# Antibody Fv variants against a winged helix family regulator

The binder covered a surface formed by two helices and an adjoining loop, partly hydrophobic and partly charged, on a two-component transcriptional regulator of the winged helix family from the Microgenomates group.

Target sequence: MYKILVAEDDKLLANAYKVKLAREGYDVLIAADGNEVISTIDNFVPDLIVLDLIMPKTDGFLVLEHLKKSDKWKNVPVLVSSNLSQSEDIVRATKLGADDYIVKSDLSMKVLGDKIKALLLKKGTPKP

Starting Fv: VH: EVQLVQSGAEVKKPGESLKISCKGSGYDFAFNDVGWVRQMPGKGLEWMGMILPLASAKRYSPSFQGQVTISADKSITTAYLQWSSLKASDTAMYYCARVDDLDTSGVLDPWGQGTLVTVSS VL: DIVMTQTPLSSPVTLGQPASISCRSSQSLVNVYGYNDLSWLQQRPGQPPRLLIYKASDRFSGVPDRFSGSGAGTDFTLKISRVEAEDVGVYYCMQDLNGTHTFGGGTKVEIK

Nothing was measured in the laboratory: every structure and effect was a computed prediction. Numbering is sequential along each chain and follows no antibody scheme. Binder residues are labelled heavy-chain or light-chain. Each variant was built on, and compared with, the best design up to that point, called the working design.

## Heavy-chain loops and their light-chain neighbours

Against the starting design, the heavy-chain D33R + light-chain Y33A variant lost heavily on predicted affinity. Light-chain Y33 had rested against target E24 and K117, hydrogen bonding to E24 and the G113 backbone, whereas heavy-chain D33 had only grazed target S108. The variant could not be placed reliably. Removing the tyrosine's ring and hydroxyl was a plausible cause, although the changes were not separated.

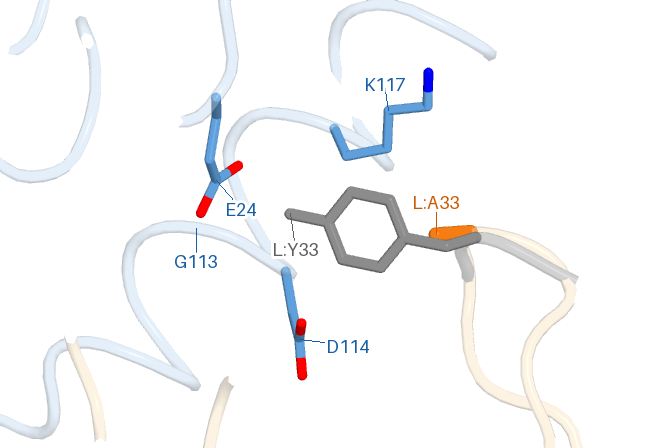
Light-chain Y33A, overlaid on the earlier pose, with the old side chain gray, the new one orange and target E24, G113, D114 and K117 blue. In every panel, a dashed line is a polar contact in that particular model; the description keeps to bonds found in a majority of the models.

Heavy-chain L52V + light-chain N98L greatly weakened predicted binding. Heavy-chain L52 had nestled against target L107 and M109, while light-chain N98 had brushed target K110, V111 and D114. No dependable complex emerged. Valine may have been too short to reach the hydrophobic patch, or the new leucine may have suited its charged surroundings poorly.

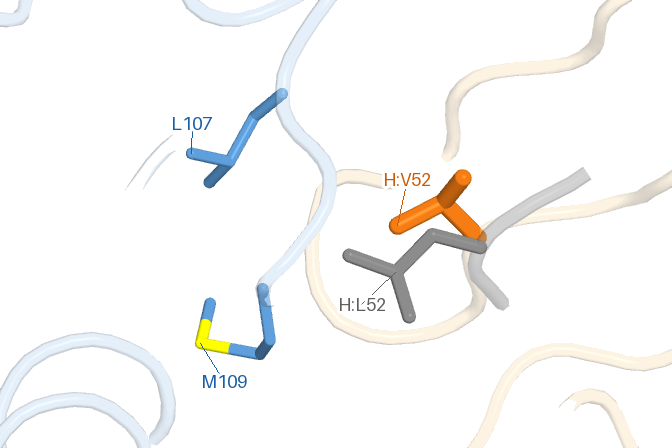
Heavy-chain L52V beside target L107 and M109.

Adding heavy-chain F31I + heavy-chain G106D was predicted to make binding much tighter, and both were carried forward. The isoleucine made less contact with target A16 than phenylalanine had, while the aspartate lay against target K110, which glycine had scarcely reached. Heavy-chain D101 lost its unfavourable proximity to target E24, and heavy-chain T104 lost its backbone hydrogen bond to K110. An acid beside the lysine and reduced repulsion could explain the gain, but neither change could be credited alone.

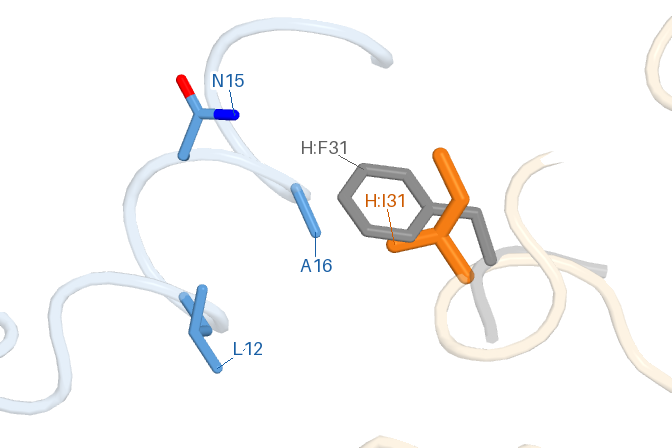
Heavy-chain F31I beside target L12, N15 and A16.

## Light-chain loops along the K110 helix

Against the target, light-chain V32Q made for a far worse predicted binder. The valine had sat against target D114, K117 and A118, and the glutamine variant had no trustworthy placement. A compact nonpolar side chain probably fitted this helix face better than a longer, polar one.

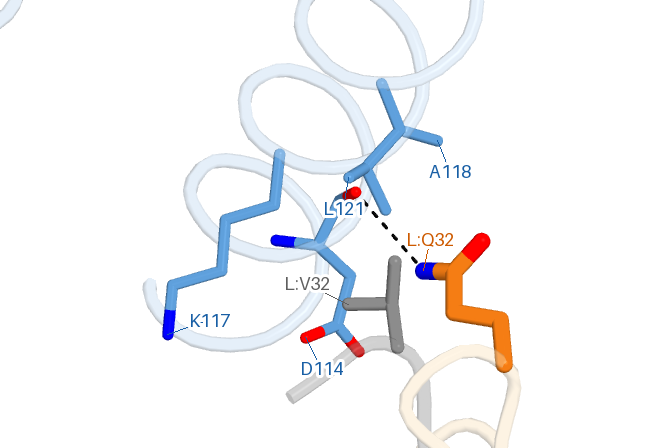
Light-chain V32Q beside target D114, K117, A118 and L121.

The light-chain D96G variant fell far behind the working design on computed affinity. Both residues made only marginal contact with target K110, so direct contacts explained little. Elsewhere, heavy-chain R59 lost contact with target S108, and heavy-chain T104 with target E24. Heavy-chain D101 lost a backbone hydrogen bond to target R23 and again approached the like-charged E24. Glycine may have loosened CDR-L3 and shifted the wider interface.

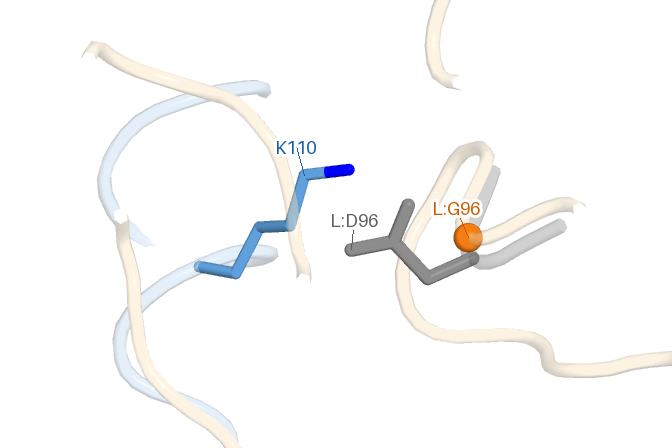
Light-chain D96G beside target K110.

Light-chain Y33N sharply weakened modelled binding. The binding geometry became uncertain, this time with the tyrosine changed alone. Asparagine can form hydrogen bonds, but it presumably lacked the reach to link target E24 with the G113 backbone, and the broad ring to cover K117.

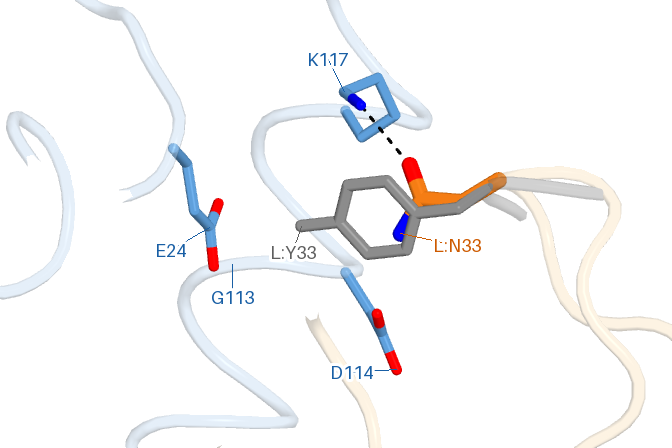
Light-chain Y33N beside target E24, G113, D114 and K117.

Adding light-chain N98K left expected binding about the same, and the change was not kept. Like asparagine, lysine only skimmed target K110, V111 and D114. Its positive charge produced no salt bridge with D114, consistent with a peripheral position.

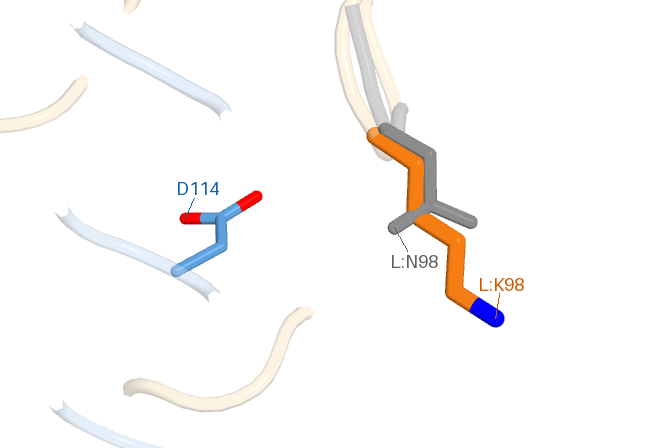
Light-chain N98K beside target D114.

Light-chain D37Y made for a better predicted binder and entered the working design. The aspartate's salt bridge with target K110 gave way to a faint tyrosine contact. Elsewhere, heavy-chain D101 exchanged its backbone hydrogen bond to target R23 for a salt bridge, heavy-chain T104 regained its bond to K110, and light-chain N31 formed a hydrogen bond to target D114. Heavy-chain A57 lost contact with target S105. The benefit therefore seemed indirect, and heavy-chain D106, already beside K110, may have made the light-chain acid dispensable.

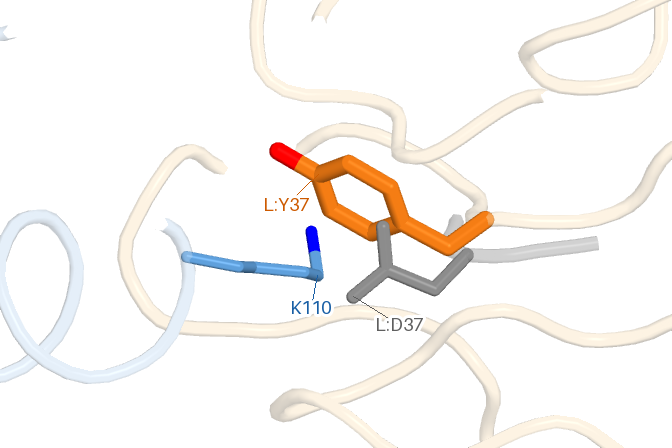
Light-chain D37Y beside target K110.

Against the working design, the light-chain D96S + light-chain L97Q variant lost by a wide margin on predicted affinity. The aspartate had by then been hydrogen bonding through its backbone to target K110, which the leucine had hardly touched. The variant's position was unresolved. Serine retains the same backbone groups, so altered loop shape or lost negative charge might have been responsible, but the changes could not be judged separately.

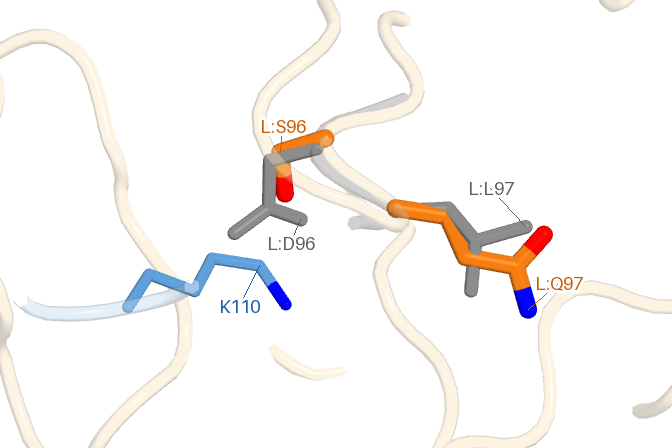
Light-chain D96S + light-chain L97Q beside target K110.

Light-chain Y37W severely weakened computed binding. The tyrosine's slight contact with target K110 did not account for so large an effect, and the variant gave no reliable structure to inspect. The bulkier indole may not have fitted where a phenol ring did.

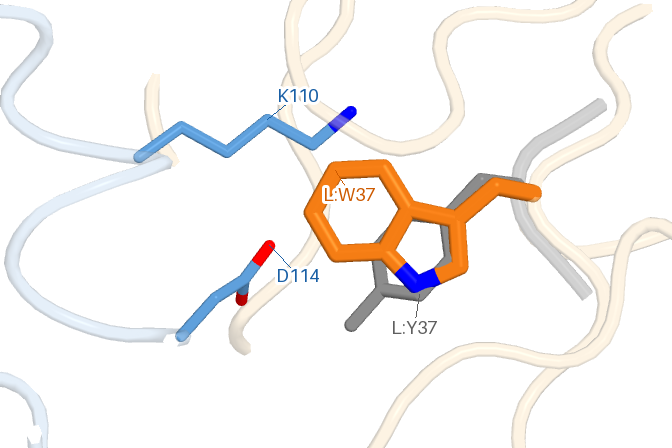
Light-chain Y37W beside target K110 and D114.

## The CDR-H2 and CDR-L1 contact patches

Adding heavy-chain R59Y was expected to make binding much weaker. The arginine had lain along target D106 and S108 and donated a hydrogen bond to the L107 backbone. With tyrosine, no convincing arrangement was found. A rigid, neutral ring was probably a poor substitute for a flexible, positive side chain beside the loop's aspartate.

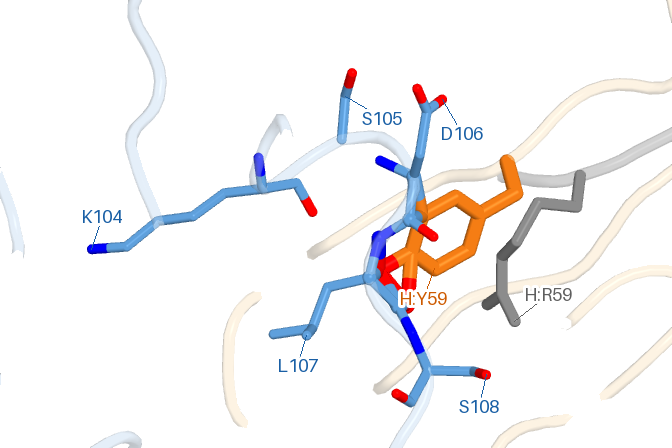
Heavy-chain R59Y beside the target loop from K104 to S108.

Heavy-chain L52Q + light-chain V32M made for a far worse modelled binder, with no well-defined placement. Glutamine put a polar amide where leucine had met target L107 and M109. Methionine lengthened a side chain that had already reached target D114, K117 and A118. Either change could have caused the loss.

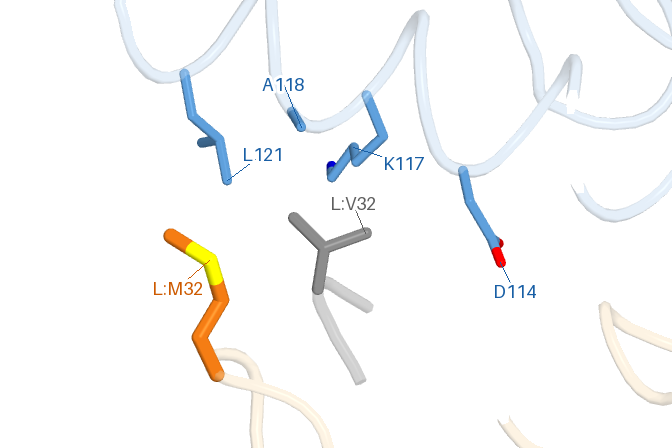
Light-chain V32M, overlaid on the earlier pose, beside target D114, K117, A118 and L121.

The heavy-chain L52V + light-chain Y33L variant trailed the working design badly on predicted affinity, and its contacts could not be assigned. Leucine offered nonpolar bulk but no hydroxyl for target E24 or the G113 backbone, while valine shortened the reach toward target L107 and M109. Heavy-chain L52V was never tested alone, so its share remained unknown.

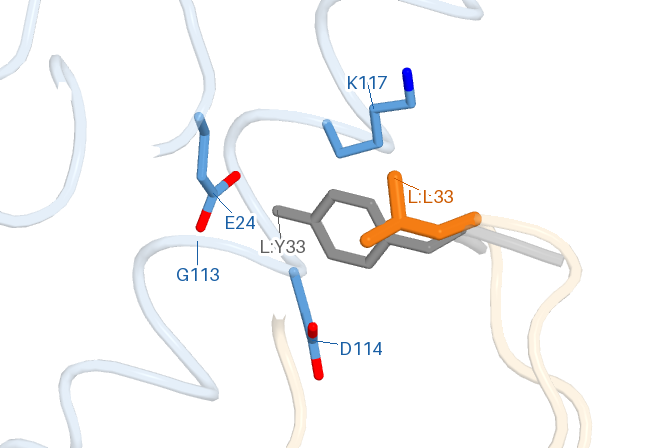
Light-chain Y33L, overlaid on the earlier pose, beside target E24, G113, D114 and K117.

Heavy-chain A57Y + heavy-chain R59H greatly weakened predicted binding and left the binding mode in doubt. The small alanine had fitted against target D106 and L107, where tyrosine may have been crowded. Histidine, shorter than arginine and mostly neutral, may also have failed to preserve the bond to the L107 backbone.

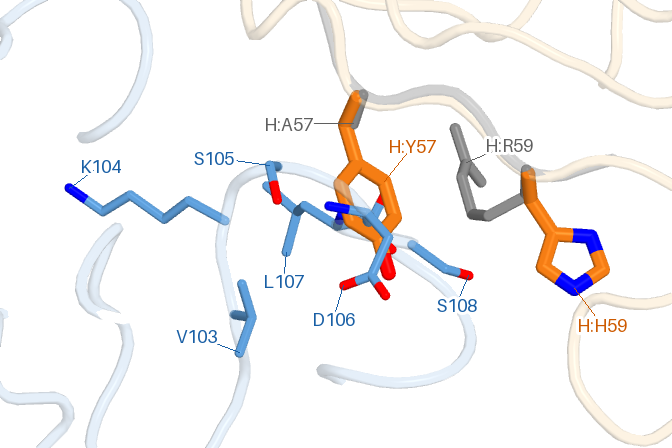
Heavy-chain A57Y + heavy-chain R59H, overlaid on the earlier pose, beside target V103 to S108.

Adding light-chain N31R was predicted to make binding far weaker. The asparagine had hydrogen bonded to target D114. Although arginine could in principle pair with that acid, no credible complex resulted, suggesting that fit mattered more here than complementary charge.

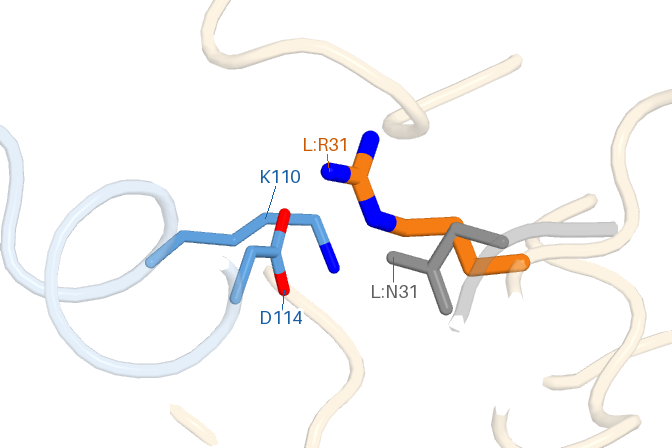
Light-chain N31R, overlaid on the earlier pose, beside target K110 and D114.

Against the target, heavy-chain L54V made for a better predicted binder and was kept. Valine preserved leucine's hydrophobic contacts with target L12 and L13. Heavy-chain I31 now also met target V19, and light-chain Y37 settled against target K110. The shorter side chain may have let the Fv sit closer.

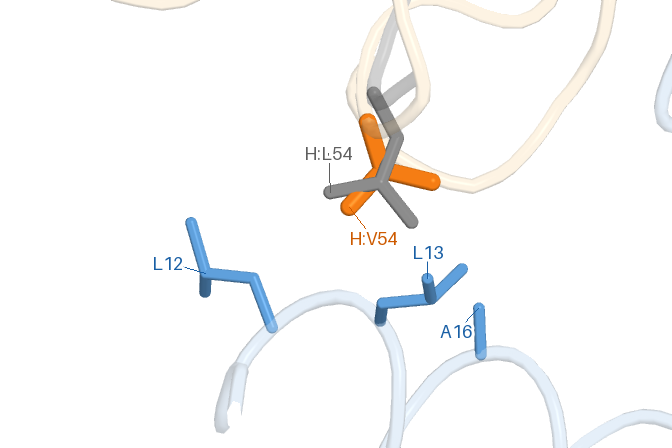
Heavy-chain L54V beside target L12, L13 and A16.

## The complete interface

The best design carried heavy-chain F31I + L54V + G106D and light-chain D37Y. It was predicted to bind far better than the start, with a confidently modelled interface.

Final Fv: VH: EVQLVQSGAEVKKPGESLKISCKGSGYDFAINDVGWVRQMPGKGLEWMGMILPVASAKRYSPSFQGQVTISADKSITTAYLQWSSLKASDTAMYYCARVDDLDTSDVLDPWGQGTLVTVSS VL: DIVMTQTPLSSPVTLGQPASISCRSSQSLVNVYGYNYLSWLQQRPGQPPRLLIYKASDRFSGVPDRFSGSGAGTDFTLKISRVEAEDVGVYYCMQDLNGTHTFGGGTKVEIK

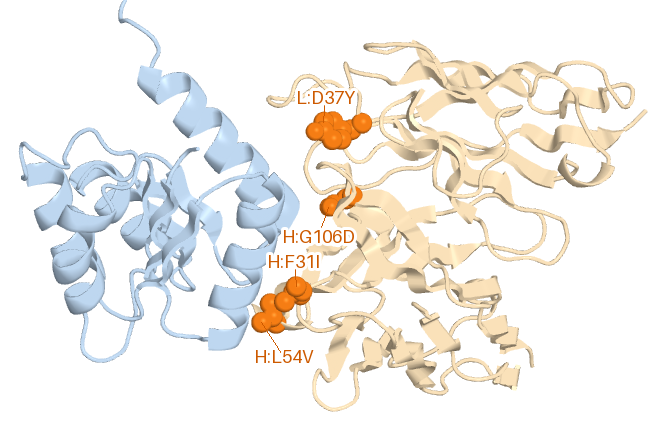
The final complex, with the target pale blue, the binder pale orange and side chains that differ from the start as orange spheres.

In the heavy chain, the predictions favoured aliphatic side chains on the target's nonpolar patches: I31 on target A16 and V19, V54 on target L12 and L13, and L52 on target L107 and M109. Along the target loop they favoured a small heavy-chain A57 and the long hydrogen-bond donor heavy-chain R59. Acids suited the basic residues, with heavy-chain D101 facing target K20 and R23, and heavy-chain D106 facing target K110. Heavy-chain positions 31, 52, 57 and 106 were changed only in combination, and 101 not at all, so those preferences were less certain.

In the light chain, the predictions favoured a short polar N31 at target D114, a compact V32 against the helix, Y33 linking target E24 and G113, and Y37 and D96 near target K110. They argued against removing the tyrosine at light-chain 33, enlarging light-chain N31, V32 or Y37, placing glycine at light-chain 96, or replacing heavy-chain R59 with an aromatic residue.